Mutating a minibinder against a family I36 peptidase inhibitor

The target is a peptidase inhibitor of family I36, from Streptomycetaceae.

Target sequence: MRTSHKFGLAASAVVLGLAGTLTTTASAQPQVAAAPSDCPKYYFCGYKQANFKVLAFKFKDCYLQEIPDGLNGGGSWYNNQSAGTKARMYDKNKRLIYTTPGAPSSDARADWRPVWYVDAC

Starting binder sequence: QLSEAVEKAMQAQGYMEMLAEARELREAGAPEEEIRAVLQKYREESGVPMTEEEFEAFVRFILELTQ

A model of the two together, with the target as the first chain:
């Protein structure tokens, strides 16, 4: 988050509603955090910065859409689509390079460099 | 086709950063050993347990995906 994308150990997804004595985090806890206010239900949202900052696009249609310019490094995404819906990301040659977990899901620390297109489903 | 462990690794935080790094190295002509090192670092950071066979399958998948 601060400067380098290479030392991204400290996941910001550790949000506990319990006492701080727990050291075990289930992978399901952080993924149910509320959607950012600028990511409406039924949309897949991409952000220019980590931690869902600076909305760049929101897509809801099932076809490849080119992501906007300026997404050349670290960022984030939130999948606020219908439950179980996955988003698919493609490189400049339209090769599938990443499929997200089903909605609701998110990644507070992503990297847009290899991504040219997103199919929201 | 891919093991459950590899699929879980692909869903962990940092996967897209790892993929971007591997892609940059491949485009720069880096030897496979440097790409493998990136994947090993990701394996360790993700915390997803993998057997060595699962990790090797993951390496091949990423090498094919980034060629």
């Amino acid at each position: 988050m601060r400067t380098s994308h290479k030392f991204g150990l400290a996941a910001s997804a550790v949000v506990l509603g319990l006492a701080g004595t727990l050291t075990t985090t289930a992978s399901a806890q952080p993924q149910v955090a509320a959607a950012p206010s600028d990511c409406p239900k039924y949309y897949f949202c991409g952000y220019k910065q980590a931690n869902f900052k600076v909305l760049a696009f929101k897509f809801k249609d099932c076809y490849l859409q080119e992501i906007p310019d300026g997404l050349n490094g670290g960022g984030s995404w939130y999948n606020n689509q219908s439950a179980g819906t996955k988003a698919r990301m493609y490189d400049k040659n339209k090769r599938l390079i990443y499929t997200t977990p089903g909605a609701p899901s998110s990644d507070a620390r992503a990297d847009w460099r290899p991504v040219w297109y997103v199919d929201a489903c | 086709q891919l093991s459950e462990a590899v699929e879980k690794a692909m869903q962990a935080q940092g996967y897209m950063e790892m993929l971007a790094e591997a892609r940059e190295l491949r485009e720069a002509g880096a030897p496979e050993e440097e790409i493998r090192a990136v994947l090993q670092k990701y394996r360790e950071e993700s915390g997803v347990p993998m057997t060595e066979e699962e990790f090797e399958a993951f390496v091949r998948f990423i090498l094919e995906l980034t060629q």

All structures and binding outcomes here are computational estimates, and none has been measured.

Problem: Is the binder mutant M10→Q/Q13→P predicted to bind more strongly than the starting design?

Solution: Yes, the prediction is stronger binding. In the binder's first helix, M10 makes a backbone hydrogen bond to target Y98. Glutamine keeps that bond, packs against Y98, and uses its amide to hydrogen bond to the backbone of target T99. In the following loop, Q13 grazes target D107, A108 and R109, while proline grazes only D107. Binder E17 also loses its packing against target D111. The new hydrogen bond is a plausible source of the gain, but the mutations come together, so neither can take the credit alone. Both are carried forward.

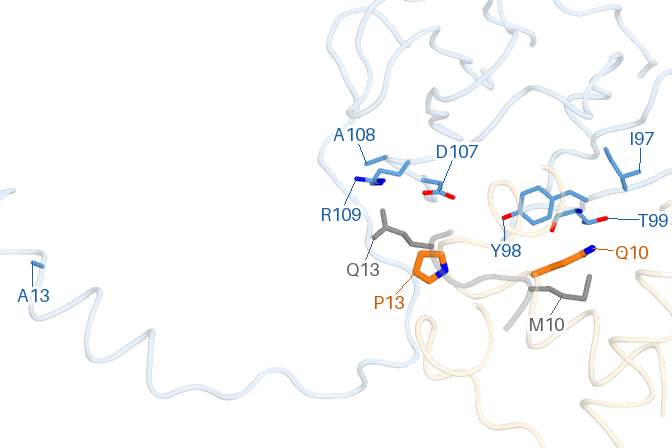
M10→Q/Q13→P near target Y98, T99 and D107, with old side chains in gray, new ones in orange and target residues in blue. In every panel, a dashed line is a polar contact in that particular model; some don't hold up in repeat predictions, and the text doesn't count them.

Problem: Is Q10→V/L65→Y likely to strengthen binding over the best design so far?

Solution: No, it probably weakens it greatly, and the mutant cannot be placed reliably on the target. Valine lacks the amide with which binder Q10 reaches target T99. In the fourth helix, tyrosine puts a large ring where L65 fits against target R95 and I97. Either change could be responsible, and both are dropped.

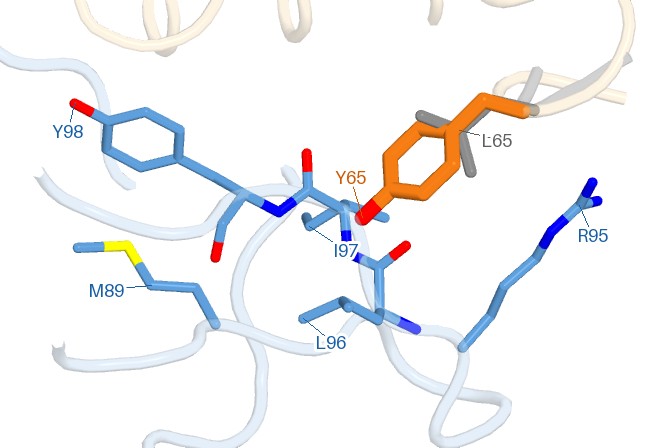
L65→Y laid onto the earlier design's pose, near target R95, L96 and I97.

Problem: Does L19→I represent an improvement in predicted binding?

Solution: No, a large regression, with no dependable model of the complex. L19, in the binder's second helix, rests against target I97 and P114. Isoleucine is similarly hydrophobic but branches closer to the backbone, which suggests that this patch is sensitive to shape. Leucine stays.

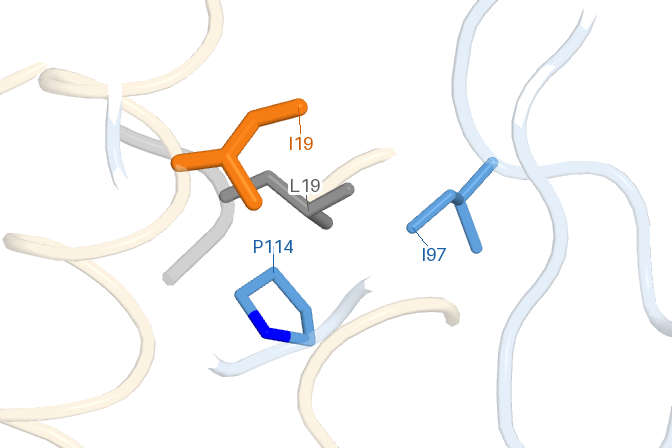
L19→I beside target I97 and P114.

Problem: Is E21→R expected to make the binder less effective?

Solution: Yes, far less effective in the prediction, and its position on the target becomes uncertain. E21, in the second helix, only brushes target R113. Reversing its charge may create repulsion between two arginines, though so light a contact hardly explains the size of the loss. Glutamate stays.

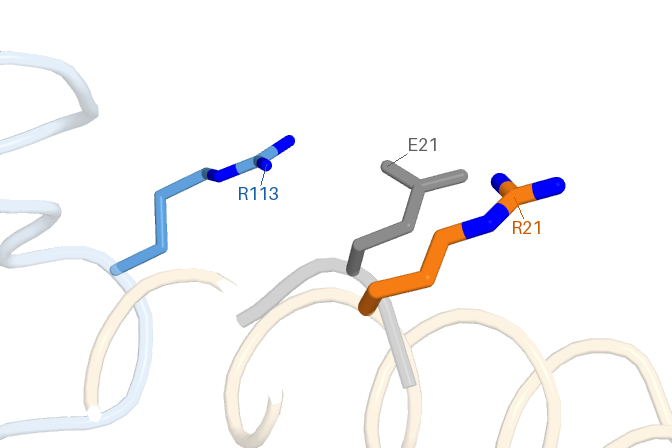
E21→R beside target R113.

Problem: Which word fits the predicted binding of A20→I, stronger or weaker?

Solution: Weaker, by a wide margin. The small methyl group of A20, in the second helix, tucks against target D111, R113 and P114. Isoleucine probably crowds this close approach, although there is no trustworthy structure of the mutant complex to confirm it. Alanine is retained.

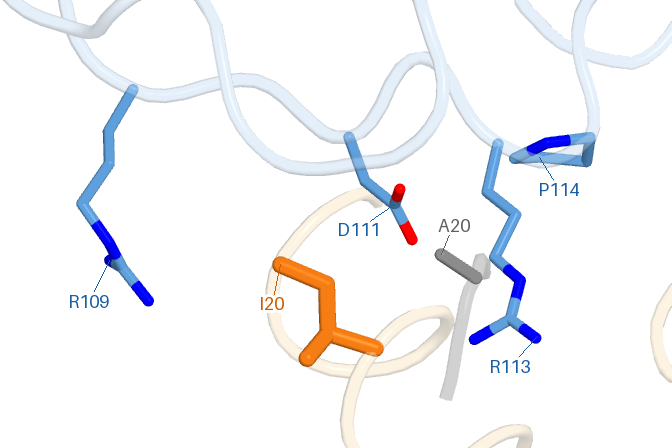
A20→I among target D111, R113 and P114.

Problem: Suppose E64→R/L65→M is introduced into the binder. What happens to its binding?

Solution: It probably weakens sharply, and no clear binding arrangement emerges. In the fourth helix, E64 lightly touches target R95, while L65 packs against target R95 and I97. Arginine could repel R95, and flexible methionine could fit less snugly than leucine. The two effects cannot be separated, and neither mutation is kept.

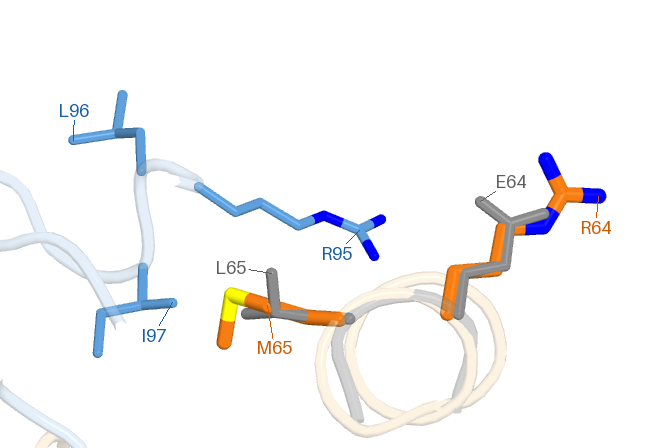
E64→R/L65→M laid onto the earlier design's pose, near target R95, L96 and I97.

Problem: Is the F61→Y mutant predicted to be a stronger binder than the best design so far?

Solution: Yes, it is modelled as stronger. F61, in the fourth helix, has no consistent contact with the target. Tyrosine keeps the aromatic ring, adds a hydroxyl and just reaches target L96. That faint contact does not fully explain the gain. Y61 joins Q10 and P13 in the best design so far.

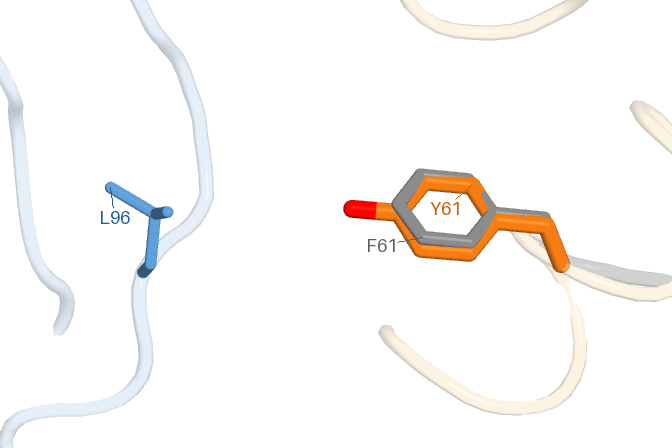
F61→Y beside target L96.

Problem: Is E17→F/L65→Y likely to strengthen binding?

Solution: No, it probably weakens it a great deal, leaving the docking uncertain. E17, in the second helix, packs against target R109 and A110 and forms a salt bridge with R109, which uncharged phenylalanine cannot do. Binder L65 packs against target R95 and I97 and makes a backbone hydrogen bond to R95, an arrangement tyrosine may disturb. L65→Y again comes with a partner, so its own effect is unknown. Both mutations are discarded.

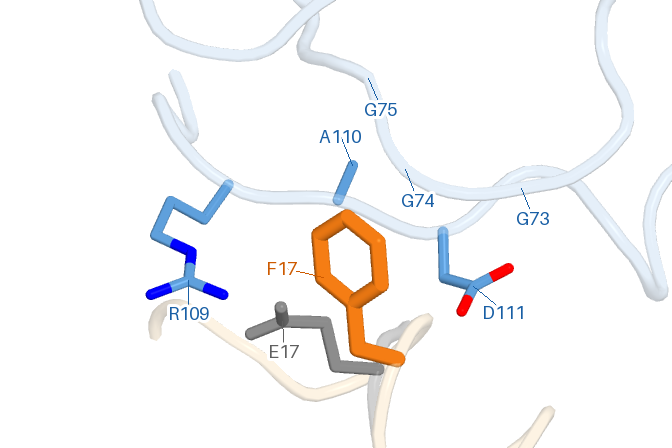
E17→F laid onto the earlier design's pose, near target R109, A110 and D111.

Problem: Does Q11→F represent an improvement in computed binding?

Solution: No, a large regression. Q11, in the first helix, lies against target P101, and phenylalanine covers both T100 and P101. Elsewhere, binder E64 gains a backbone hydrogen bond to target R95, but binder Q10 loses its bond to the backbone of target T99. Accommodating the ring may cost its neighbor more than the extra packing is worth. Glutamine stays.

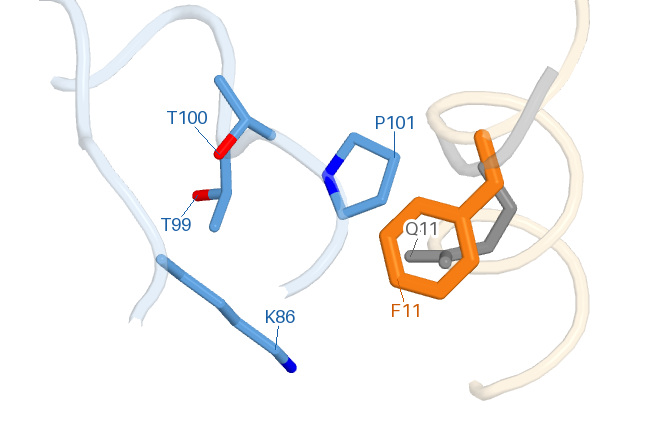
Q11→F near target T99, T100 and P101.

Problem: Is G14→W expected to make the binder less effective?

Solution: Yes, predicted binding falls steeply, and the complex has no reliable geometry. G14 sits in the loop between the binder's first two helices, where it skims target D107. The fused rings of tryptophan may be the wrong size or shape for this spot, but the contacts do not settle the matter. The mutation is set aside.

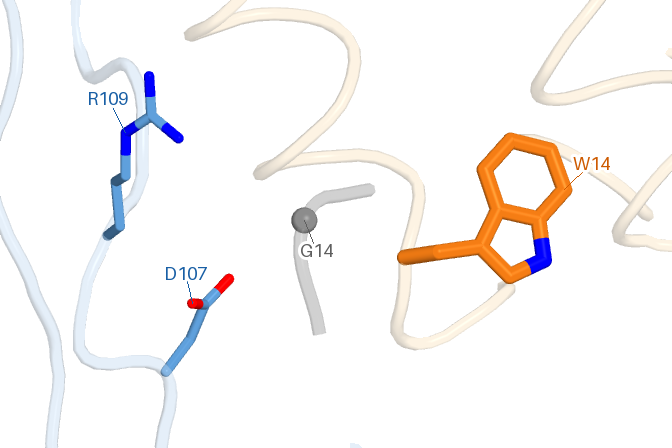
G14→W near target D107 and R109.

Problem: Stronger or weaker: which describes the predicted binding of E17→M/A20→I?

Solution: Much weaker, with no convincing placement on the target. Methionine cannot preserve the salt bridge from binder E17 to target R109, and isoleucine adds bulk where A20 meets target D111 and P114. A20→I already does badly alone, so this shows only that E17→M fails to rescue it. Neither is kept.

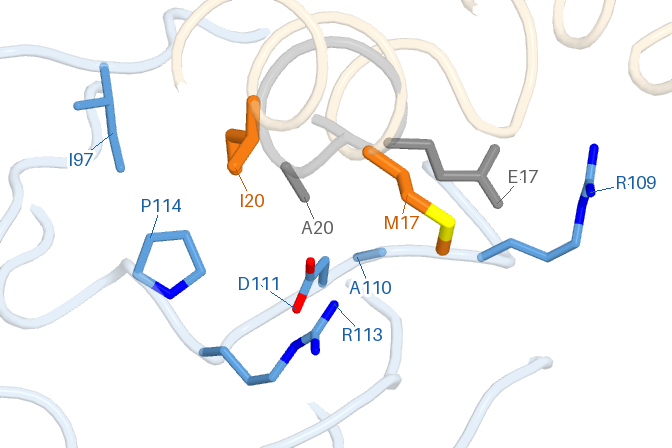
E17→M/A20→I near target R109, D111 and P114.

Problem: Suppose the binder carries A20→F. What happens to its binding?

Solution: It probably weakens. Where alanine touches target D111 and P114, phenylalanine also reaches I97, Y98 and V115, and the binder shifts. Binder Y15 and M16 gain backbone hydrogen bonds to target D107, and binder R23 bonds to the backbone of target I97. In exchange, binder Q10 loses its packing on target Y98 and its bond to T99, and binder L19 comes away from target I97. The ring seems to make room for itself at the expense of more useful contacts, so alanine stays.

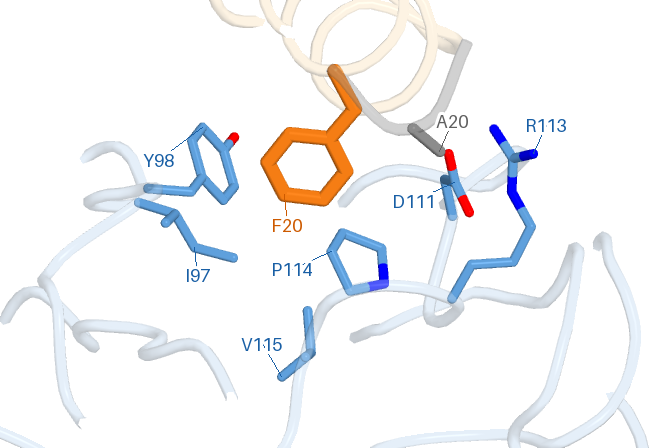
A20→F among target I97, Y98, D111, P114 and V115.

Problem: Is the Q10→T mutant predicted to bind more strongly than the best design so far?

Solution: No, it is computed to be far weaker, and its orientation on the target is unresolved. Threonine is polar, but it is short and branches next to the backbone. It probably cannot lie along target Y98 and reach the backbone of T99 as binder Q10 does. Glutamine is retained.

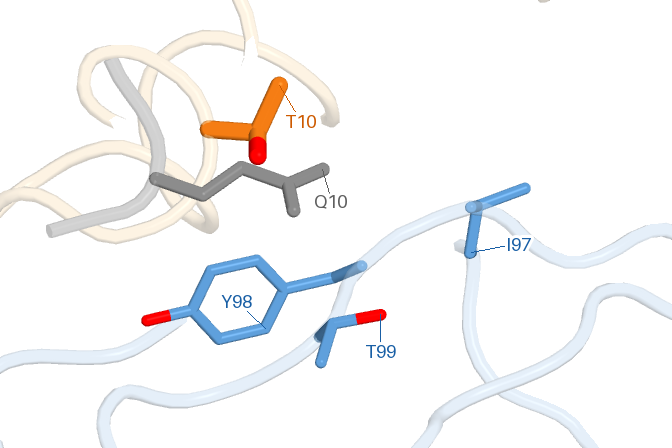
Q10→T laid onto the earlier design's pose, near target I97, Y98 and T99.

Problem: Is M16→F likely to strengthen binding?

Solution: No, it probably weakens it severely, and no credible complex is found. M16, in the second helix, nestles among target M89, Y98, A110 and W112. A flexible methionine can bend to follow this largely hydrophobic pocket, whereas a rigid ring presumably cannot. Methionine stays.

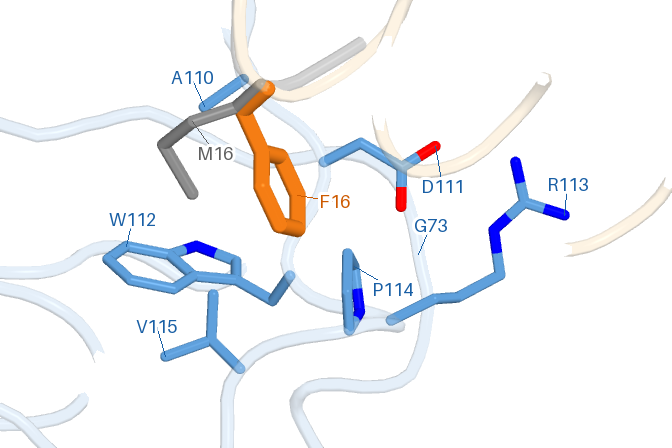
M16→F laid onto the earlier design's pose, near target A110, D111 and W112.

Problem: Does Q10→I represent an improvement in modelled binding?

Solution: No, a large regression, without a well-defined bound position. Isoleucine has no side-chain group to replace the hydrogen bond from binder Q10 to target T99. Like valine and threonine, it also branches at its first side-chain carbon, which may suit the space beside target Y98 poorly. The mutation is dropped.

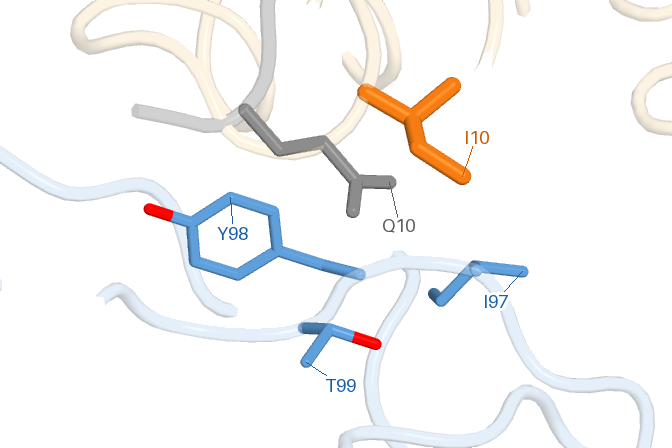
Q10→I near target I97, Y98 and T99.

Problem: Is G14→Y expected to make the binder less effective?

Solution: No, it is predicted to be far more effective. Where the loop glycine only skims target D107, Y14 makes a backbone hydrogen bond to it and packs against target R109. E45, in the binder's third helix, gains a salt bridge with that same arginine, and binder R23 no longer sits close to the like charge of target R95. Aromatic rings often pair well with arginine, and this one may help hold R109 in place. Given the tryptophan result, the benefit probably depends on tyrosine's smaller ring or its hydroxyl. Y14 is carried forward.

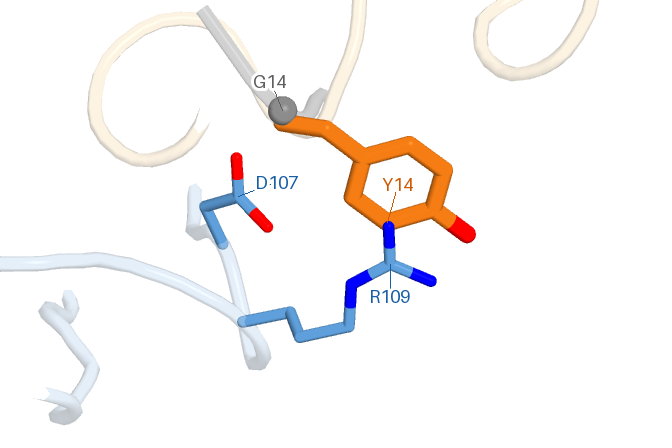
G14→Y near target D107 and R109.

Problem: Which word fits the predicted binding of Q10→Y/A20→K, stronger or weaker?

Solution: Far weaker, and the way the proteins meet becomes unclear. Tyrosine replaces the binder amide that bonds to target T99, while lysine puts a long, charged chain where alanine fits against target D111 and P114. Either may be too large for its site, and neither is adopted.

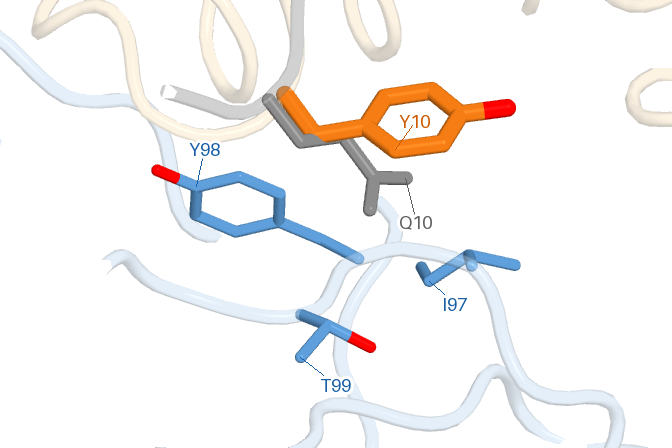
Q10→Y laid onto the earlier design's pose, near target I97, Y98 and T99.

The best design overall carries M10→Q/Q13→P/G14→Y/F61→Y. It is predicted to bind far better than the start, and its interface is modelled with confidence.

Final binder sequence: QLSEAVEKAQQAPYYMEMLAEARELREAGAPEEEIRAVLQKYREESGVPMTEEEFEAFVRYILELTQ

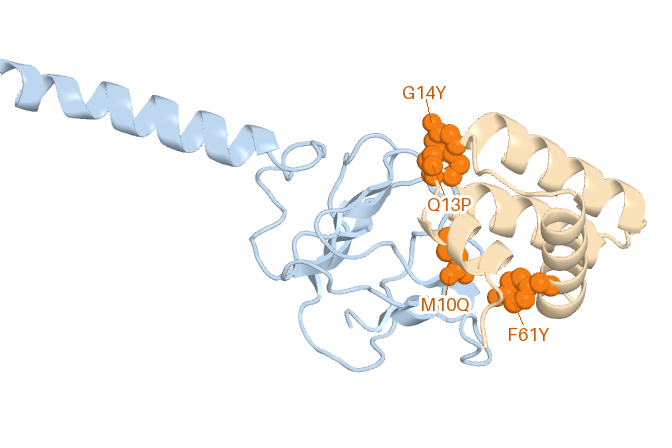
The whole final complex, with the target in pale blue, the binder in pale orange and side chains that differ from the start as orange spheres.

The predictions favor a binder whose second helix fits the target closely. That means flexible M16 in the pocket formed by target M89, Y98, A110 and W112, leucine at position 19 against target I97 and P114, and a small alanine at position 20 against target D111 and P114. Binder Y15 and L65 extend the packing, the first to target Y98 and the second to target R95 and I97.

Around this core, they favor glutamine at binder position 10 to reach the backbone of target T99, glutamine at 11 beside target P101, and tyrosine at 14 against target D107 and R109. Tyrosine is also preferred at 61, for less obvious reasons. Complementary charges complete the modelled interface: binder E17 and E45 pair with target R109, binder E24 with target R113, and binder R23 with target D91.

The predictions disfavor isoleucine at binder positions 10, 19 and 20, threonine at 10, phenylalanine at 11, 16 and 20, tryptophan at 14, and arginine at 21. Added bulk is favored where it reaches new target surface while leaving the existing packing and hydrogen bonds in place.